Student: The target is the Gnk2-homologous domain of Arabidopsis thaliana cysteine-rich repeat secretory protein 8.

Target sequence: SLATFPTSLFSSFQQTLSNKVEQLIILIASKSSLSASTPYYVKDISRVNELEGSYTLDTVVQCSPDLDPANCGVCLRLVVKGLSGCCTNARFAQFYLSKCFLKYDTTGL

Starting minibinder: NLLAQAEAFKNIAKDPKEREFLKNAGIRVGQGKEAKKAIKAEVKALGKEGEAAVQALIEKYKKEMREMLAIMFGIPVSNVSFEFVDD

Predicted starting complex, target first:
């Protein structure tokens, strides 16, 4: 069976990605208060240090410009929930819903 | 198995506001080489070989992943896409 993907990230990866997305949701809300027409697009590159090893997490989130910041957050949280159900062990993923998008890549493992 | 995983995560988006975002869903996963390697090993373990057998199992797996996501979000499988990509 192919029920599990063979490439393992650390068991903490789901929480790490969820925490990162929450940080980016907050950043989107902050940037929206500073600009009336800025697209909800945020990219982040950070080094993650785990007990078992380290890696670079490259994250992009985007929301449709017709969403307010709260609904952008709702949409992106659904993306994280969906990934937790299928694919959090993948080193790279792009996840699309009707109004938002998450892409992440991990390197240096 | 994938259907058992889907039952565990069934109905994760019940709020009407959340439902507005779920008309379509799609995912591309960067485990294509590793998944293909696992598929080739499974084909061999079943006593089969050849590109046709490998492709058939890949398509079966992609269909099962789409079905799992459809159950999780409560949307038609026709509104879900799943692809492997090379990483």

Tutor: The structures and outcomes here are all predictions, with no binding measurements behind them.

Student: The first trial makes the binder swaps Ile12Gln and Glu42Thr. Ile12, in a loop, touches target Lys81, while helical Glu42 has no steady partner. What happens?

Tutor: The pair is predicted to be harmless, and the parent sequence stays. Gln12 lets go of the target while Thr42 reaches its Leu2, perhaps an even trade.

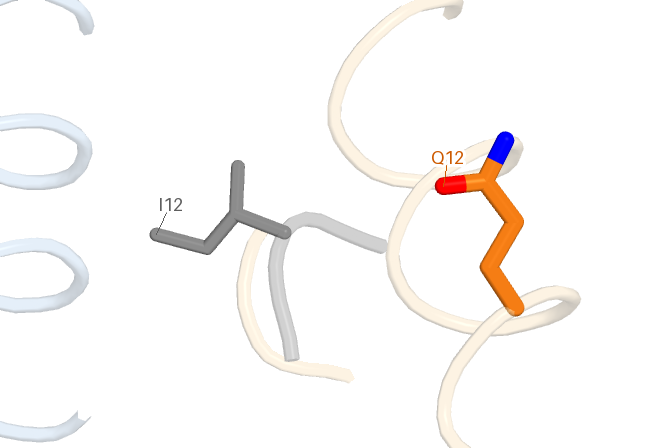
Ile12Gln, with no target residue near enough to draw; close-ups show old side chains gray, new ones orange and target residues blue. These views use one predicted model apiece and draw its polar contacts as dashes; only those that persist from model to model count as bonds in the text.

Student: What about Glu18Asp with Gln31Tyr? Helical Glu18 lies against target Val74 and Leu78, and Gln31, on the first strand, against target Thr7 and Ala90.

Tutor: That ranks lower. Tyr31 meets target Phe5 and Pro6 and hydrogen-bonds to Asn89, but Asp18 loses both partners, probably because it is one carbon shorter.

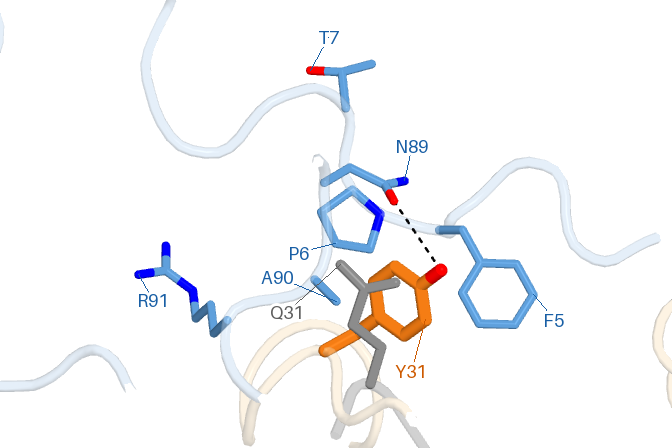
Gln31Tyr beside target Phe5, Pro6, Asn89 and Ala90.

Student: And Leu22Val with Arg28Tyr? Helical Leu22 touches target Leu78 and Leu97, while strand residue Arg28 hydrogen-bonds to target Gln94.

Tutor: This ranks higher and becomes the parent sequence. The binder shifts, Val22 only grazes the leucines, and Tyr28 rests on target Tyr96, pairing backbones with it. That strand pairing may help, though neither swap is isolated.

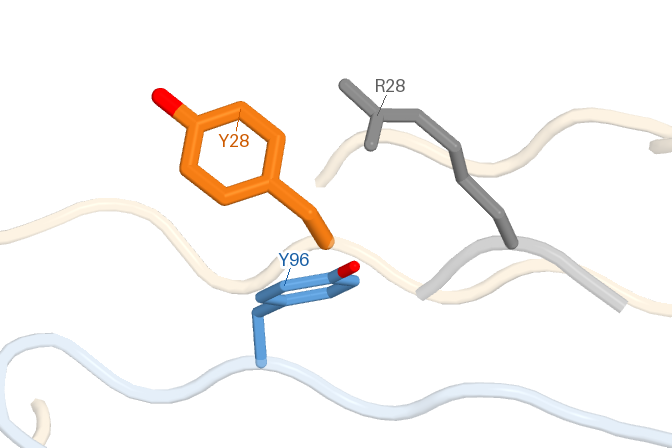
Arg28Tyr beside target Tyr96.

Student: Next come Gln5Glu and Gln31Tyr. Gln5, in the first helix, brushes target Gly85, and Gln31 now touches target Ala90.

Tutor: They are predicted to be helpful, and both carry forward. Glu5 has no steady contact, while Tyr31 sits against target Phe5, Cys87 and Ala90 and hydrogen-bonds to Asn89. Tyrosine's ring and hydroxyl plausibly suit this mixed patch, casting suspicion on Asp18 in the earlier pairing.

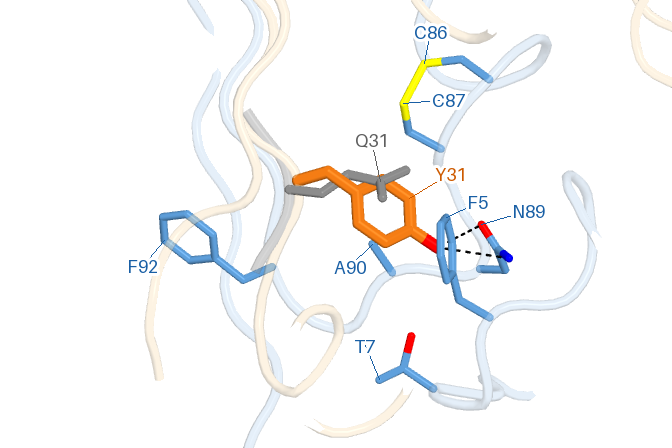
Gln31Tyr among target Phe5, Cys87, Asn89 and Ala90.

Student: Suppose Tyr31Glu replaces that ring, alongside Met72Gln? Met72, in the fourth helix, covers target Gly82 and Gly85.

Tutor: The design ranks far lower. In a shifted pose, Glu31 forms a salt bridge with target Arg91, and Gln72 bonds to the backbone of target Lys81. These polar links apparently cannot replace the ring and the nonpolar cover over the glycines.

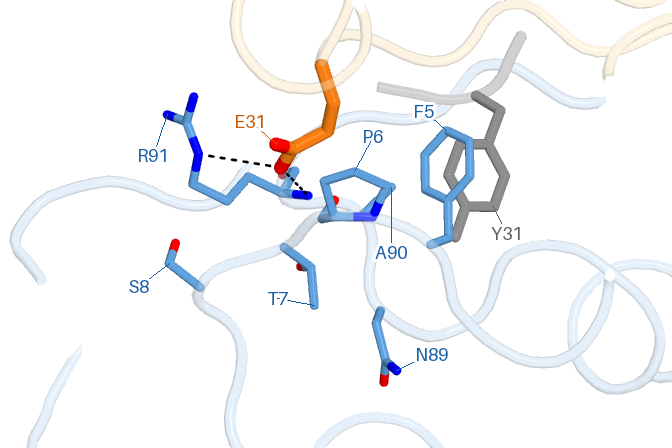
Tyr31Glu near target Phe5, Ala90 and Arg91.

Student: How do Phe9Tyr and Phe21Tyr fare? Both sit in helices, Phe9 on target Gly85 and Phe21 among target Leu67, Val74, Cys75 and Lys99.

Tutor: They are predicted to be harmful. The binder moves, with Tyr21 keeping those neighbors and Tyr9 losing contact. Added hydroxyls may be costly to bury here.

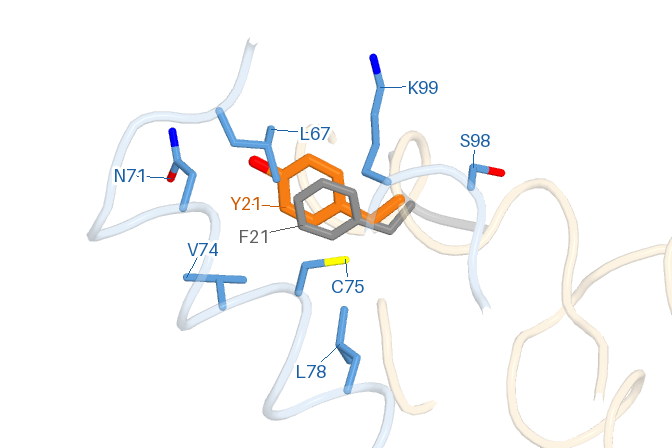
Phe21Tyr among target Leu67, Val74, Cys75, Leu78 and Lys99.

Student: What of Tyr31Leu with Ala38Leu? Tyr31 has its bond to target Asn89, and helical Ala38 skims target Pro6.

Tutor: The ranking hardly changes, so the parent sequence stays. Leu31 loses the bond but touches target Cys87 and Ala93, while Leu38 reaches target Phe5. Two leucines may share the ring's packing job.

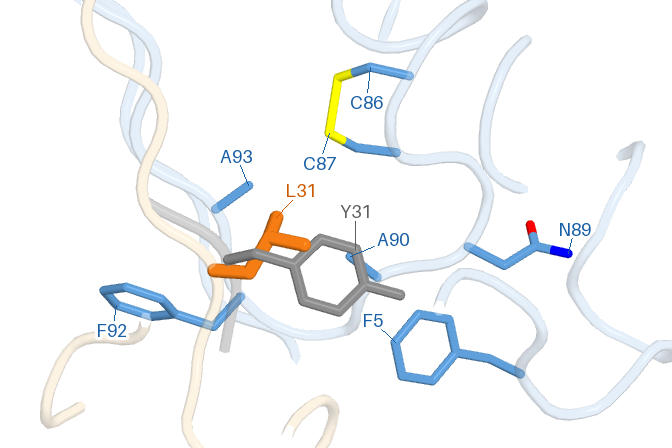
Tyr31Leu near target Phe5, Cys87 and Ala93.

Student: And Tyr28Arg with Tyr31Phe? These change the tyrosines lying against target Tyr96 and Phe5, respectively.

Tutor: This one ranks far lower. The pose changes, Arg28 returns to target Gln94, and Phe31 moves to target Pro6 and Thr7. Without its hydroxyl, the ring may lose its anchor.

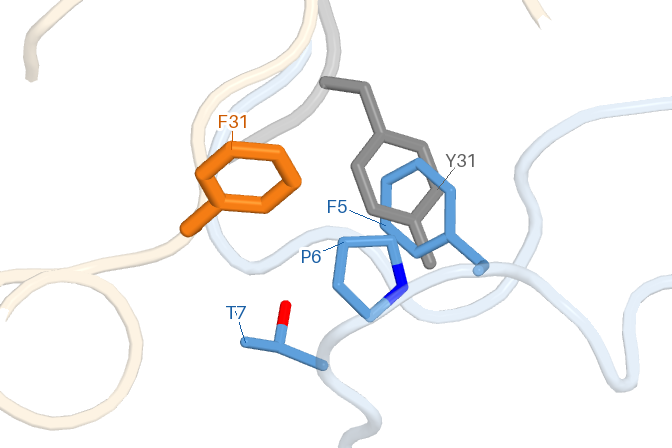
Tyr31Phe beside target Phe5, Pro6 and Thr7.

Student: Tyr28Arg appears again, with Gly26Gln on the same strand. Gly26 scarcely reaches target Tyr96, which Tyr28 pairs with.

Tutor: The result ranks higher and is the new parent sequence. Gln26 takes over the backbone bond to target Tyr96, while Arg28 pairs with target Gln94 and lies against Phe92. Longer strand pairing is a likely benefit, and Arg28 alone seems unlikely to explain the previous drop.

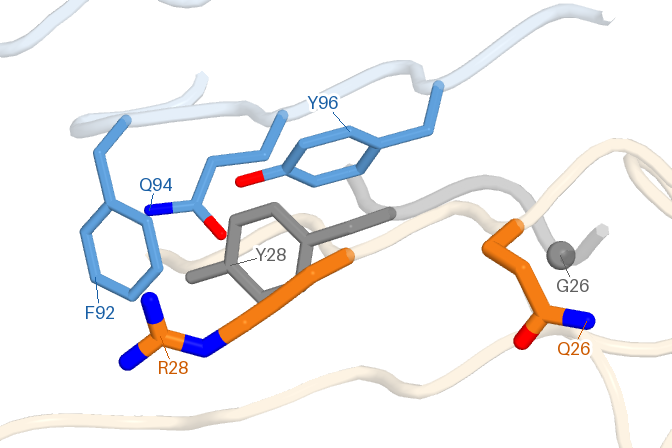
Tyr28Arg and Gly26Gln along target Phe92, Gln94 and Tyr96.

Student: What about Glu18Asp and Phe21Pro? Both old residues touch target Val74 and Leu78, and Phe21's backbone also bonds to target Ser98.

Tutor: Together they are predicted to be very harmful. The binder shifts, Asp18 loses contact, and Pro21 makes only glancing ones. Proline lacks both the large ring and a backbone amide hydrogen, and may distort the helix.

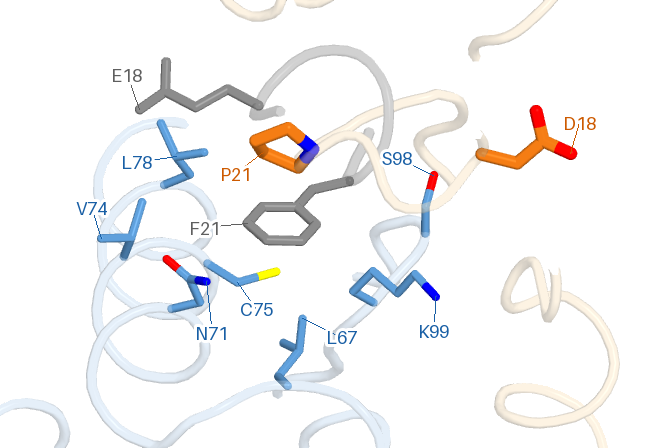
Phe21Pro and Glu18Asp near target Val74, Leu78 and Ser98.

Student: Then Gly32Trp with Phe84Tyr? Loop residue Gly32 brushes target Arg91, and Phe84, on the second strand, meets target Phe5.

Tutor: It ranks lower. Trp32 reaches target Phe5, Phe10, Arg91 and Leu109, but the pose shifts and Tyr84 moves to target Leu2 and Ala3. The added bulk may displace existing packing.

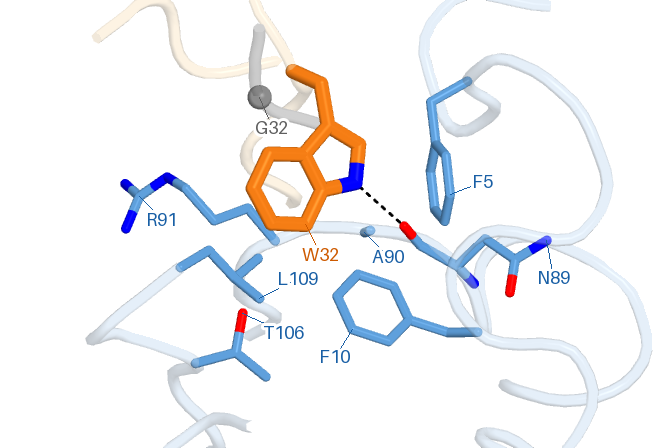
Gly32Trp among target Phe5, Phe10, Arg91 and Leu109.

Student: How about Ala13Ser and Gln26Glu? Ala13 grazes target Leu78 from a loop, and Gln26 pairs with target Tyr96.

Tutor: They are predicted to be harmless, leaving the parent sequence in place. Both contacts persist, which makes sense at position 26 because that bond uses the backbone.

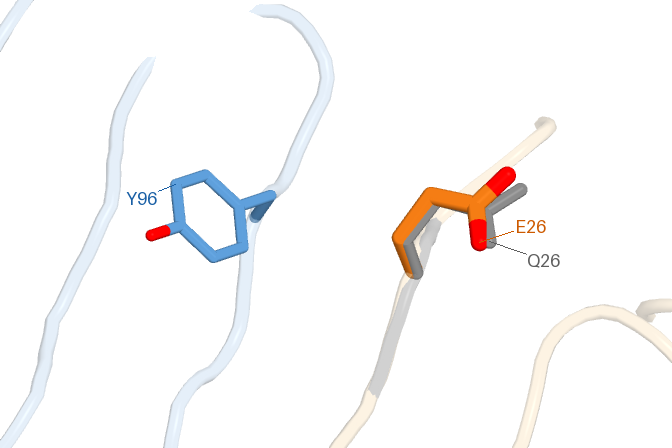
Gln26Glu beside target Tyr96.

Student: Met65Asn and Leu69Trp change the fourth helix. Met65 touches target Phe5 and Cys87, and Leu69 touches target Cys86, Cys87 and Phe95. What follows?

Tutor: The design ranks slightly lower. Trp69 extends to target Gly82 and Leu97, while Asn65 hardly makes contact. The larger ring may partly offset the lost methionine packing.

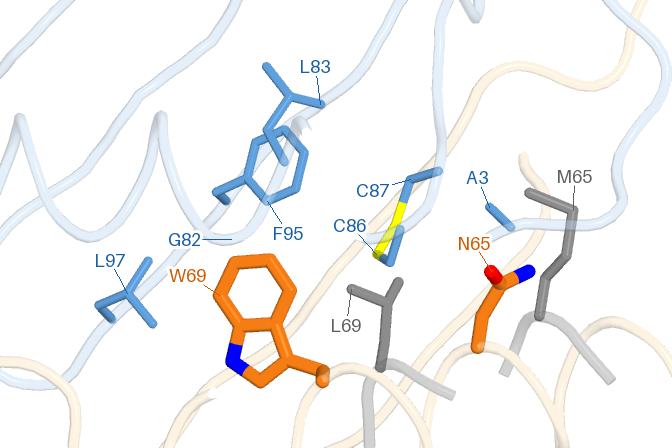
Leu69Trp and Met65Asn near target Gly82, Cys86, Cys87, Phe95 and Leu97.

Student: And Ile12Leu with Glu18Asp? Ile12 rests on target Leu78 and Lys81, Glu18 on target Val74 and Leu78.

Tutor: Though conservative, the pair ranks far lower. Leu12 keeps only target Lys81, and Asp18 just skims its partners. Every trial with Asp18 falls, suggesting that reach matters, although that swap never comes alone.

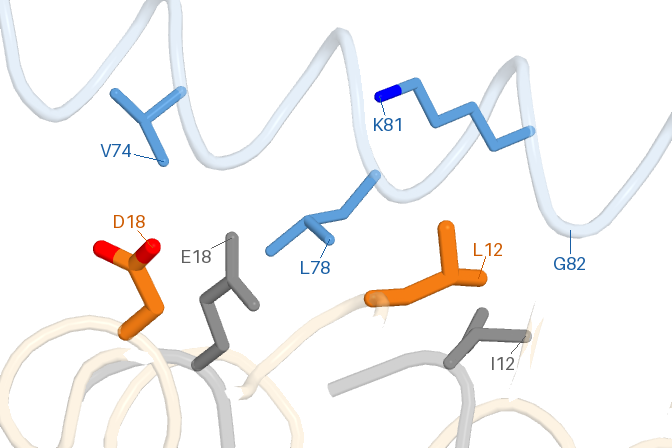
Ile12Leu and Glu18Asp near target Val74, Leu78 and Lys81.

Student: What do Glu5Ala and Tyr31Ile do? Glu5 now touches target Leu2, while Tyr31 lies against target Phe5 and Ala90 and bonds to the backbones of Cys87 and Thr88.

Tutor: They are predicted to be harmful. In an altered pose, Ala5 loses contact and Ile31 retains only target Phe5. Isoleucine probably falls short in both reach and hydrogen bonding.

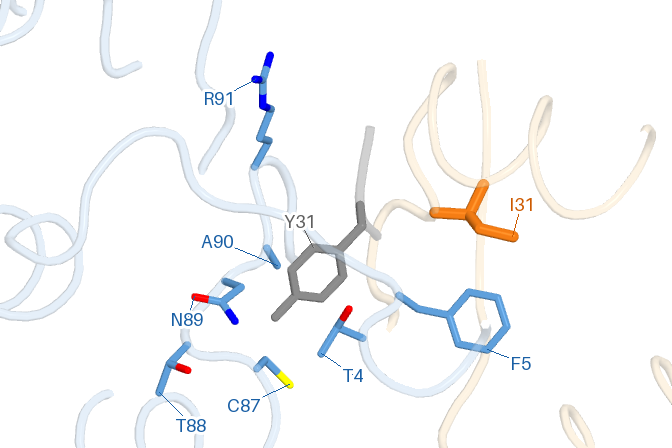
Tyr31Ile near target Phe5, Cys87 and Thr88.

Student: Next are Ile12Tyr and Val22Asp. Ile12 spans target Leu78 and Lys81, and Val22 lightly touches target Leu78 and Leu97.

Tutor: That ranks lower. Tyr12 keeps only target Leu78, Asp22 meets target Ser98, and binder Phe21 loses target Leu67 and Val74. A charge beside this nonpolar patch may unsettle it.

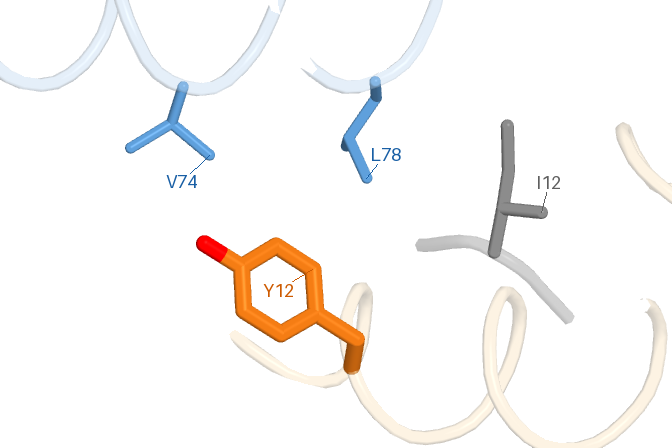
Ile12Tyr beside target Val74 and Leu78.

Student: And Gln26Met with Val29Phe? Gln26 pairs with target Tyr96, while Val29, along the same strand, contacts target Cys87 and Phe95.

Tutor: This ranks far lower. No reliable arrangement of the complex emerges, so contacts cannot explain the drop. Crowding by phenylalanine is only a guess.

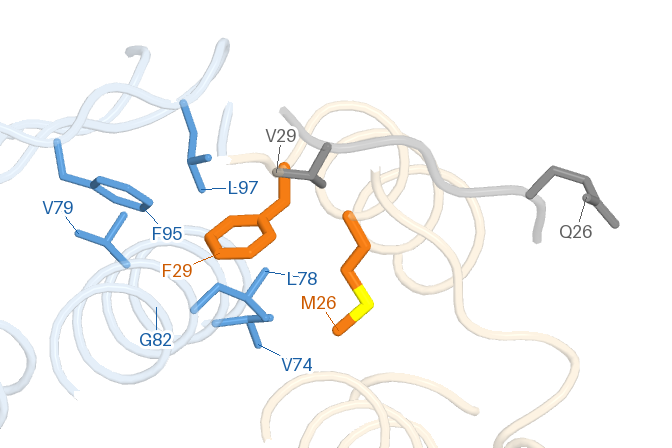
Val29Phe and Gln26Met with target Leu78, Gly82, Phe95 and Leu97.

Student: What about Gln26Glu with Tyr31Ile? Gln26 bonds to the target backbone at Tyr96, and Tyr31 at Cys87 and Thr88.

Tutor: The combination is predicted to be harmful. Glu26 keeps its pairing, while Ile31 touches target Phe5 and bonds through its backbone to Thr7, losing tyrosine's links. Since Glu26 is tolerated earlier, Ile31 is the likelier cause.

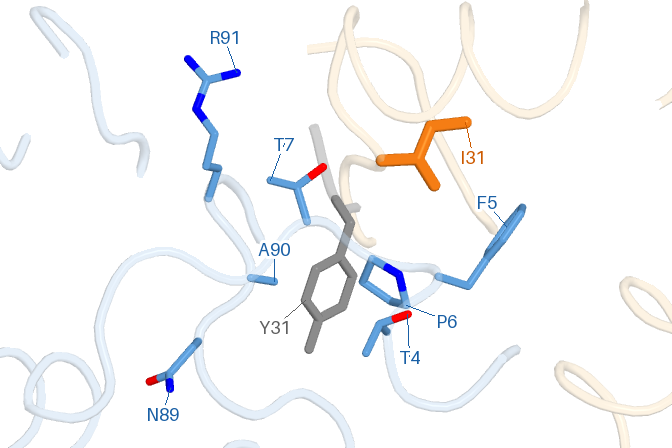
Tyr31Ile near target Phe5, Thr7 and Asn89.

Student: Which design is best overall?

Tutor: The parent sequence carrying Gln5Glu, Leu22Val, Gly26Gln and Gln31Tyr, with Arg28 restored. It ranks far higher than the start, and its predicted interface is confident.

Final sequence: NLLAEAEAFKNIAKDPKEREFVKNAQIRVGYGKEAKKAIKAEVKALGKEGEAAVQALIEKYKKEMREMLAIMFGIPVSNVSFEFVDD

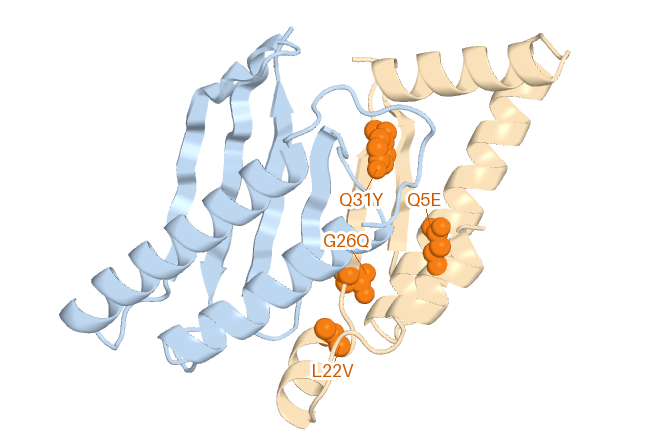
The final complex, with the target pale blue, the binder pale orange and side chains that differ from the start as orange spheres.

Student: So what does this target want from a binder?

Tutor: The predictions favor a binder strand whose positions 26, 28 and 30 pair with the target backbone from Arg91 to Tyr96. Glutamine or glutamate serves at 26, alongside Arg28 and a compact Val29. At binder position 31 they favor tyrosine, which combines packing with hydrogen bonds, though leucine is tolerated together with Leu38.

Around that strand, they favor binder Ile12, Glu18 and Phe21 over the target helix bearing Val74 and Leu78. Nonpolar binder Phe9, Met65, Leu69 and Met72 cover target Gly82, Gly85, Cys86 and Cys87, and binder Phe84 meets target Phe5.

Because the swaps come in pairs, individual blame is uncertain. Still, the predictions disfavor designs that shorten Glu18, put proline at 21, make the nonpolar contacts polar, add bulky rings at 29 or 32, or put glutamate, phenylalanine or isoleucine at 31.